# A nanobody against a RelE/ParE family toxin

A leucine on one of the target's helices lay at the heart of this site, where the nanobody's CDR1 and CDR3 loops met. The target was a type II toxin-antitoxin system RelE/ParE family toxin from Lautropia mirabilis, possibly a single domain of it.

Target sequence: MKRKTLKVVYSQAAVESISDIVSYCRREFGVSVGRRVRAEFDAVRLLLAQFHYLCPTIERGSVYRKFITAGKNTIVYRFDPIGTEDRILIVAVFSAGTNIDYSDIID

Starting nanobody: EVKLVESGGGLVQPGGSLRLSCAASGSLYDLAIIGWYRQTPGKQRDLVADIIAGTFIRYGDSVKGRFTISRDNTKNTVYLQMNSLKPEDTAVYYCYGMDPSENEYWGQGTQVTVSS

Computed backbone of the complex, before any changes:
Amino acid sequence: MKRKTLKVVYSQAAVESISDIVSYCRREFGVSVGRRVRAEFDAVRLLLAQFHYLCPTIERGSVYRKFITAGKNTIVYRFDPIGTEDRILIVAVFSAGTNIDYSDIID
Amino acid sequence: EVKLVESGGGLVQPGGSLRLSCAASGSLYDLAIIGWYRQTPGKQRDLVADIIAGTFIRYGDSVKGRFTISRDNTKNTVYLQMNSLKPEDTAVYYCYGMDPSENEYWGQGTQVTVSS
Repeated sequence: MKRKTLKVVYSQAAVESISDIVSYCRREFGVSVGRRVRAEFDAVRLLLAQFHYLCPTIERGSVYRKFITAGKNTIVYRFDPIGTEDRILIVAVFSAGTNIDYSDIID
Repeated sequence: EVKLVESGGGLVQPGGSLRLSCAASGSLYDLAIIGWYRQTPGKQRDLVADIIAGTFIRYGDSVKGRFTISRDNTKNTVYLQMNSLKPEDTAVYYCYGMDPSENEYWGQGTQVTVSS
């Protein structure tokens, strides 16, 4: 049986963070590193669309979950049942080495 | 299109080991899922192990603790180390990949036979 694939939606902040991370990597480490980092984010979209429930929550009882890419970028997301269909909302993306304060994540 | 080519299958005694290899025609970074399934005659393909998004690893229940999946991104190759093999591990082993657009890719399969 094929797994259900949920629509994945990005906050504007997440879109901007991904763009900034990819651009930084391309500029500082070359085109091939930039492509790799972009491919990692593309793969995460599939992971969350099909396997969102496998990632740990950011803290006990939170609706937000996190995934850390191979390049050590952190994606914060939630399952979003609001609206006409269930979806995954990526609310924030943090670059490698960031000390993340999850108390700042607001819908 | 991605092509997947398995190697390393063969005949082995119970308790023995084999290492399967799967060479991808492109970068492993372009595959959101890469891994191994196996099939016995008359049954559906069952998950053996896969790597999702480059970091999350799953194993089938019957192989946990005995099999290890790994990859070498410089060679665009995924490995399945199979230890403590049992007769019930006898199957055709397939390399499997899925790209972010959900296109699926299967290798041709390699036979593993565990018998005295």

That leucine was L46. Nearby, the target's A43, L47, F51 and L54 offered a hydrophobic surface to CDR2, with R3, R36 and R45 around it. Numbering runs sequentially along each chain and follows no antibody scheme. All structures and changes in binding described here came from computation, not experiment. Each candidate was built on the working design, the best so far, and compared with it.

## 1. Y29R

Y29 in the binder's CDR1 rested against the target's R36. With arginine there, the candidate ranked worse, and its pose was uncertain. Placing one positive charge beside another may have been unfavorable.

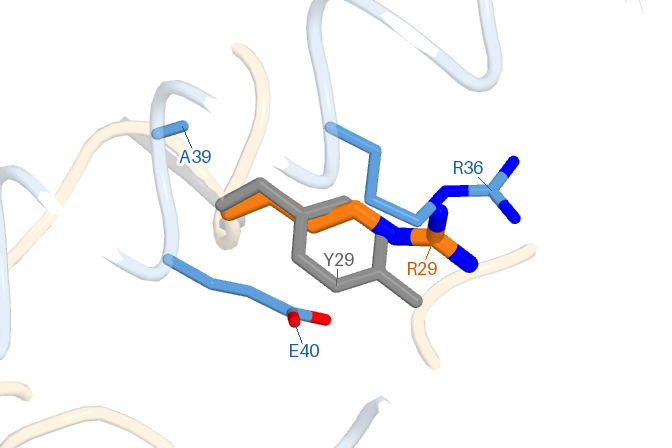
Y29R laid onto the earlier pose near R36, A39 and E40, with the old side chain gray, the new one orange and target residues blue. In every panel, a dashed line is a polar contact in that particular model; the text counts only contacts that most of the models share.

## 2. R58Y and E102S

R58 in CDR2 touched the target's F51, close to the like charge of R3, while E102 in CDR3 lay against L46. Changing both lowered predicted affinity and left no reliable pose. Any relief of charge repulsion was apparently insufficient, though neither substitution could be blamed individually.

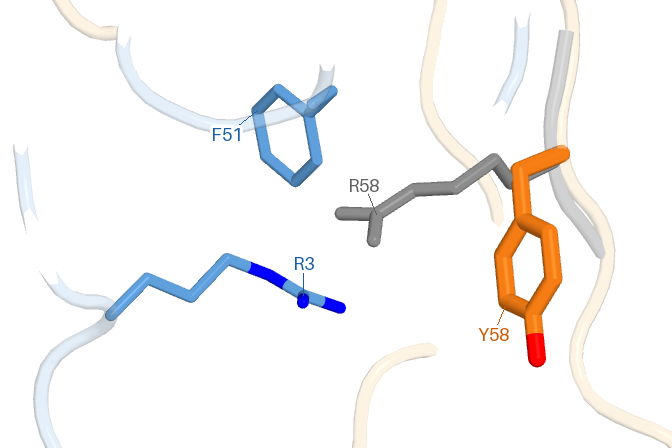
R58Y laid onto the earlier pose beside the target's R3 and F51.

## 3. T55V

T55 in CDR2 touched the target's loop residue A70. Valine came out far ahead in the prediction and joined the working design. It now contacted F67 on a target strand. Swapping a hydroxyl for a methyl preserves threonine's branched shape, and probably suited this aromatic neighbor better.

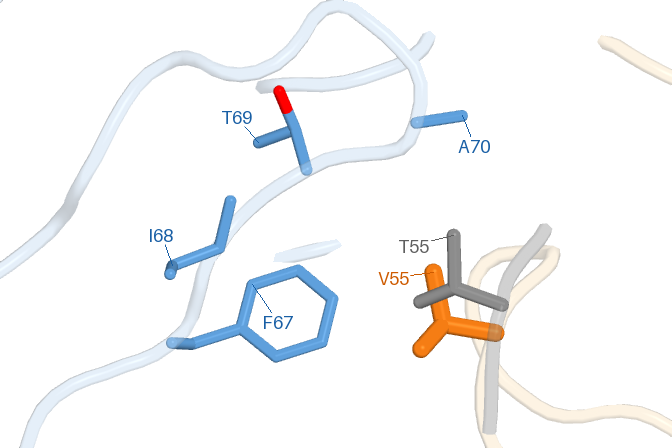
T55V with the target's F67, I68, T69 and A70.

## 4. A32F

A32 in CDR1 sat against the target's A43 and L46. Phenylalanine made the modelled interaction much weaker, with no dependable placement of the nanobody. The ring was probably too large for a position so near the helix.

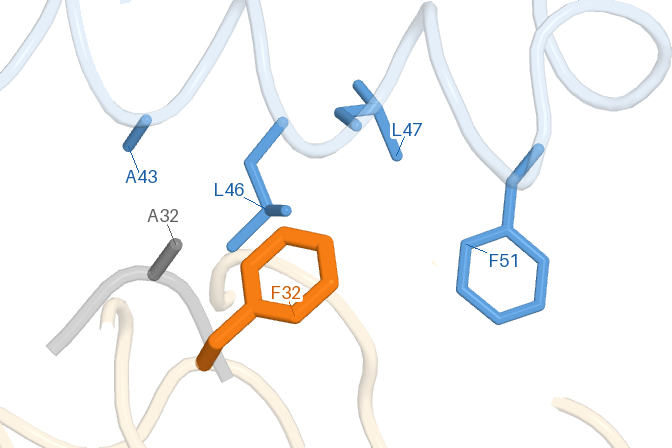
A32F with the target's A43, L46, L47 and F51.

## 5. Y29F

This substitution removed only the hydroxyl from the binder tyrosine facing the target's R36. The candidate ranked worse. Phenylalanine still touched R36, so the contacts did not explain the loss, although the hydroxyl seemed to matter.

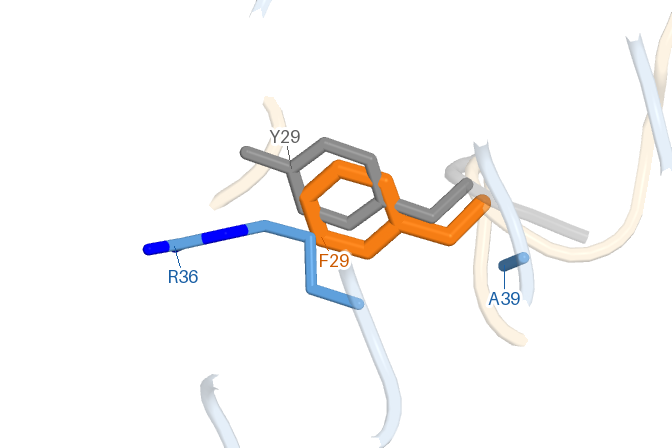
Y29F beside the target's R36 and A39.

## 6. R58K

Lysine kept the positive charge of the binder's R58, which lay against the target's F51 and near R3. Predicted affinity fell sharply, and the pose became doubtful. Arginine's flat guanidinium group may fit against an aromatic ring in a way lysine cannot.

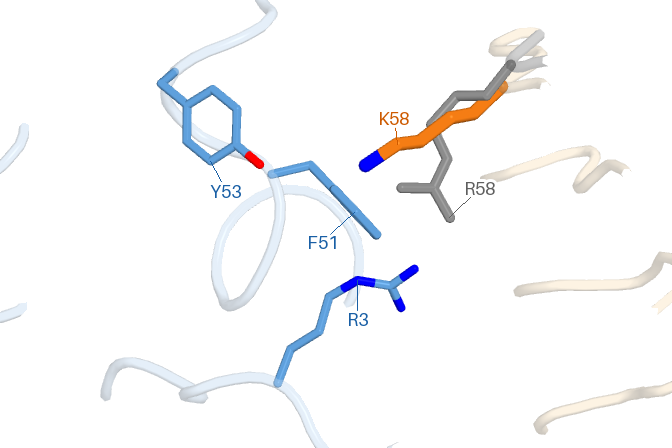
R58K with the target's R3, F51 and Y53.

## 7. F56H

In the working design, F56 of CDR2 nestled among the target's L47, L54, C55 and F67. Histidine came out far behind in the prediction, without a trustworthy pose. Its polar ring was probably a poor match for these nonpolar neighbors.

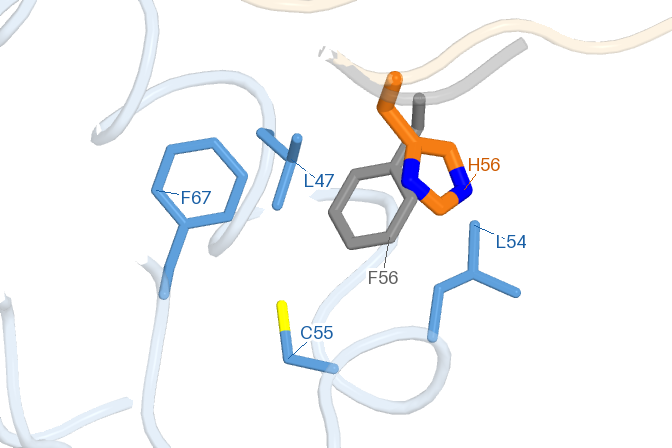
F56H among the target's L47, L54, C55 and F67.

## 8. Y29F and I33N

Both substitutions fell in CDR1, where Y29 met the target's R36 and I33 touched L46 and F51. The pair ranked far worse and could not be placed with confidence. Y29F alone had cost less, suggesting that a polar amide against the hydrophobic surface added to the damage.

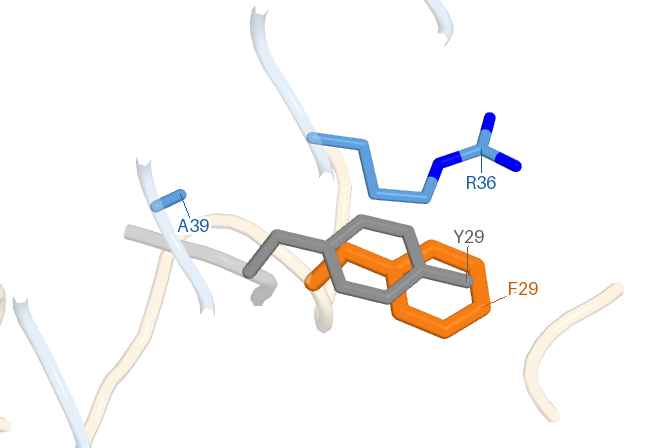
Y29F, one of the pair, near the target's R36 and A39.

## 9. F56L

Leucine offered a smaller, still nonpolar replacement for the binder's F56 against the target's L47, L54, C55 and F67. The modelled interaction weakened greatly, and no convincing pose emerged. Hydrophobicity alone was apparently not enough here.

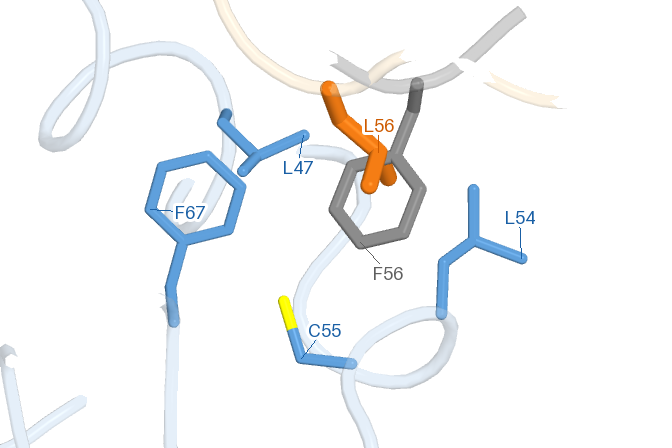
F56L with the target's L47, L54, C55 and F67.

## 10. Y29D and I33L

The binder's Y29, facing the target's R36, became acidic, while I33, against L46 and F51, became its isomer. Predicted affinity dropped steeply. With the pose uncertain, the loss of the ring could not be separated from the change in branching.

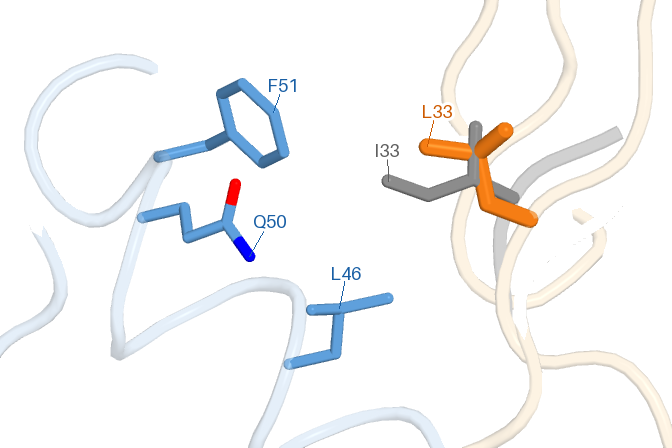
I33L beside the target's L46, Q50 and F51.

## 11. Y29R and E104D

Arginine again replaced the binder's Y29 opposite the target's R36, and E104 in CDR3, which only grazed M1, was shortened. This candidate ranked far worse and lacked a reliable pose. Y29R had already lost in an earlier background, so the role of E104D remained unclear.

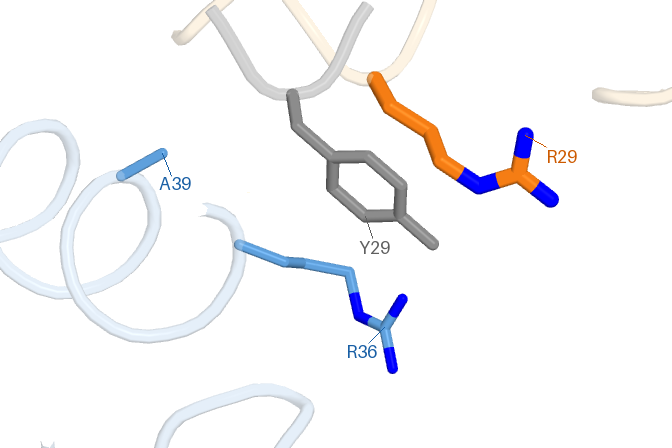
Y29R near the target's R36 and A39.

## 12. Y29D

Here aspartate alone replaced the binder tyrosine lying against the target's R36. It came out behind in the prediction. D29 still touched R36 but formed no salt bridge, so opposite charge apparently did not compensate for the ring. The larger loss in candidate 10 suggested that I33L had carried its own cost.

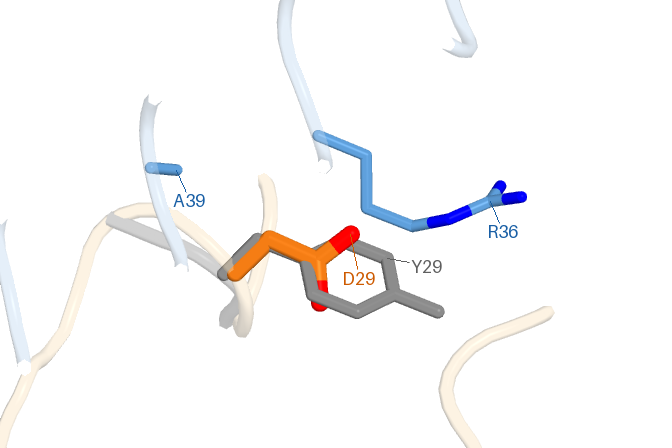
Y29D beside the target's R36 and A39.

## 13. E102W

In the working design's model, the binder's E102 formed a salt bridge with the target's R45, hydrogen-bonded to T5, and touched L46. Tryptophan made the modelled interaction far weaker and the pose unreliable. Losing the carboxylate and adding bulk could both have contributed.

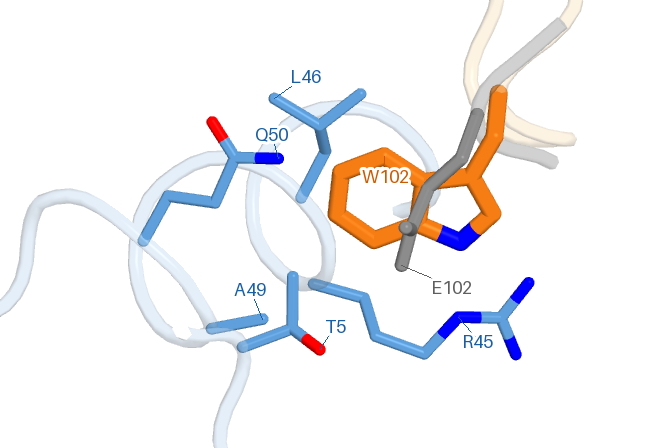
E102W with the target's T5, R45, L46, A49 and Q50.

## 14. F56I

Isoleucine took the place of the binder's F56 among the target's L47, L54, C55 and F67. Predicted affinity rose, and the substitution was carried forward with T55V. I56 kept L47, L54 and F67 but no longer reached C55. Since leucine had fared so poorly, shape probably mattered: branching nearer the backbone may have improved the fit or steadied the loop.

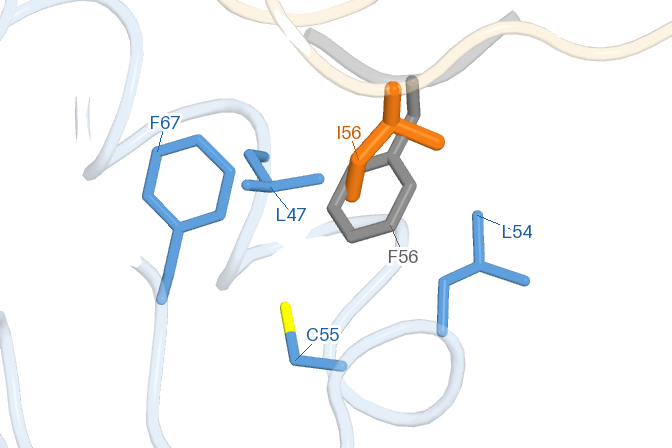
F56I among the target's L47, L54, C55 and F67.

## 15. A32V and E102F

The binder's A32 lay against the target's A43 and L46, and E102 also touched L46. Enlarging both ranked far worse, leaving the pose in doubt. Crowding at position 32 and loss of the acid at 102 each fitted earlier results, but this pair could not distinguish them.

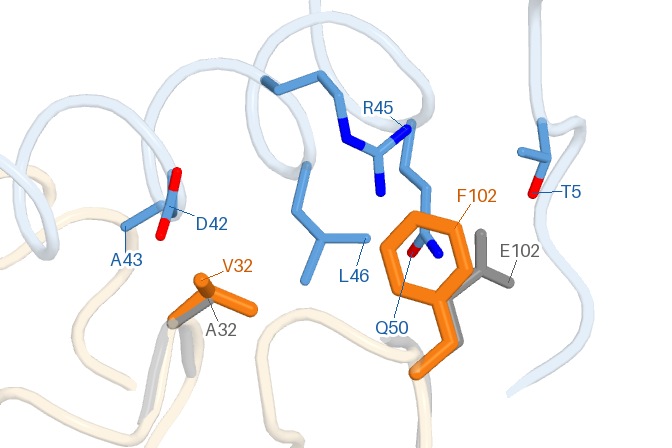
E102F and A32V laid onto the earlier pose with the target's T5, D42, A43, R45, L46 and Q50.

## 16. Y29Q and Y96E

The binder's Y29 leaned on the target's R36, while Y96 in CDR3 brushed R3. The double substitution came out far behind in the prediction. Q29 still met R36, and E96 made no lasting target contact. A salt bridge appeared between the binder's E102 and the target's R45, evidently without offsetting the loss.

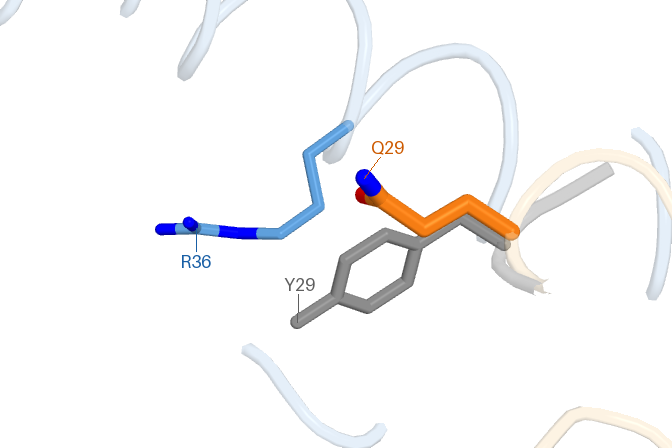
Y29Q, one of the pair, beside the target's R36.

## 17. Y29Q

Glutamine was then tested by itself in place of the binder tyrosine at the target's R36. Predicted affinity again fell sharply, so Y96E was not needed to explain the previous result. Contact with R36 persisted, as it had with phenylalanine and aspartate, suggesting that the particular way tyrosine met the arginine mattered.

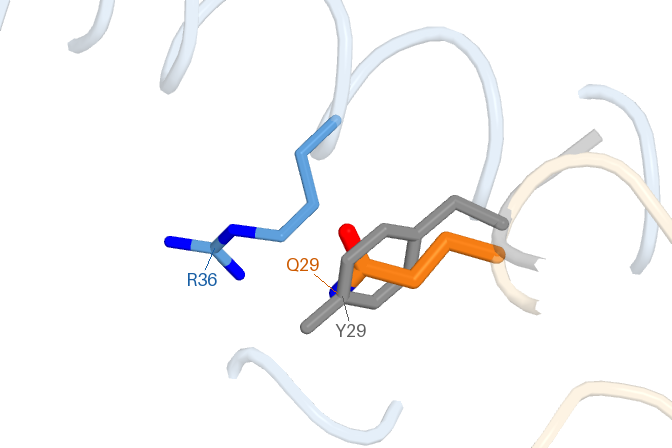
Y29Q alone beside the target's R36.

## 18. D99L and P100A

In CDR3, D99 made only glancing contact with the target's L46, while P100 touched D42 and hydrogen-bonded to R45 through its backbone. The modelled interaction got stronger, and both substitutions entered the working design. L99 and A100 kept those same contacts, and the binder's E102 regained its salt bridge with R45. Removing proline's constraint or an acid near the target's D42 may have helped the loop settle, but neither change was tested alone.

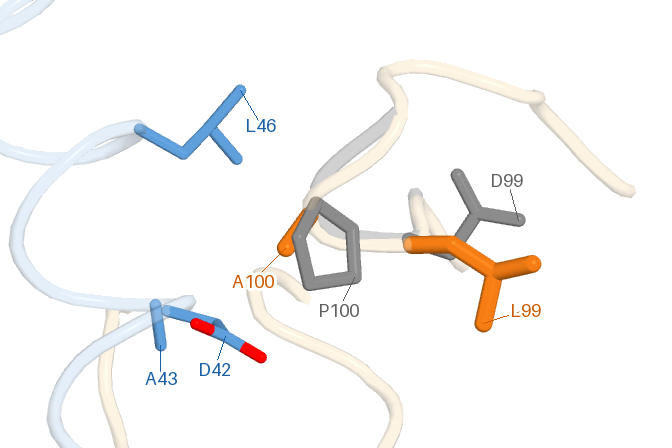
P100A and D99L with the target's D42, A43 and L46.

## 19. Y29L and E102L

Leucine replaced both the binder's Y29, at the target's R36, and E102, which paired with R45 and touched L46. The candidate ranked far worse, with no secure pose. Both arginines lost their partners, a plausible cause, though the separate costs were unknown.

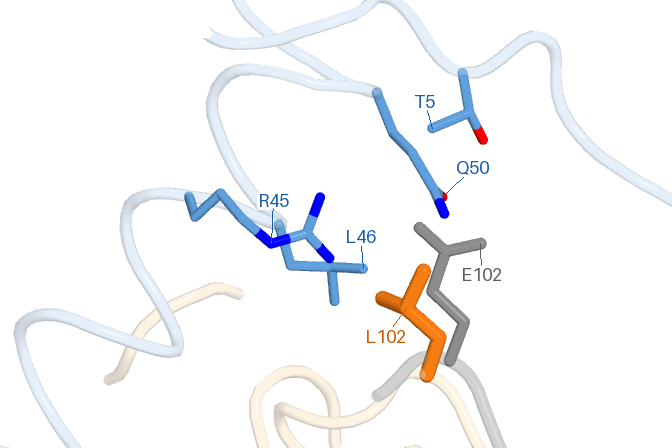
E102L laid onto the earlier pose with the target's T5, R45, L46 and Q50.

## The final design

Candidate 18 was the best overall, carrying T55V, F56I, D99L and P100A. It ranked far better than the starting nanobody, and its interface was predicted with confidence.

Final sequence: EVKLVESGGGLVQPGGSLRLSCAASGSLYDLAIIGWYRQTPGKQRDLVADIIAGVIIRYGDSVKGRFTISRDNTKNTVYLQMNSLKPEDTAVYYCYGMLASENEYWGQGTQVTVSS

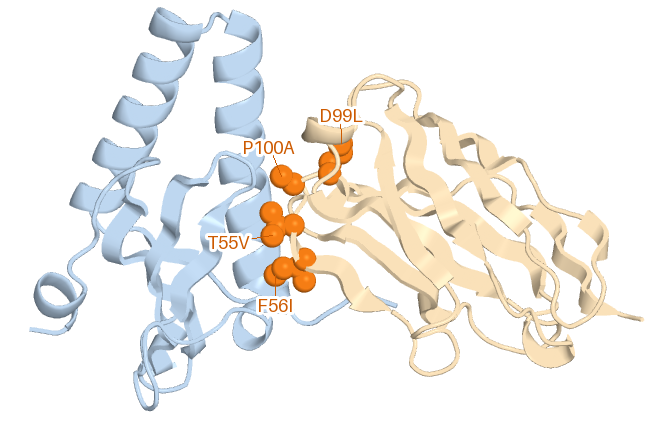
The final complex, with the target pale blue, the binder pale orange and the side chains that differ from the start as orange spheres.

## What this target wants

The predictions favored a closely fitted hydrophobic center. In CDR2, V55 and I56 were the preferred side chains for the target's F67 and its neighbors, alongside the untested I52 and A53. In CDR1, a small A32 and a branched I33 suited the surface around the target's L46, which the binder's M98 also touched.

Around that center, the predictions favored tyrosine at binder position 29 against the target's R36, and arginine at 58 against F51 and L54, despite nearby R3. They also favored L99 and A100 as a pair, with the backbone at 100 and the acid of E102 engaging the target's R45. The binder's Y96 and framework Y37 hydrogen-bonded to R3 in the final model, although neither was varied alone.

The changes to avoid, by these predictions, were bulk at binder position 32, histidine or leucine at 56, lysine at 58, and every replacement tried at 29. Changing 33 or 102 also looked unfavorable, though that evidence came mostly from paired substitutions.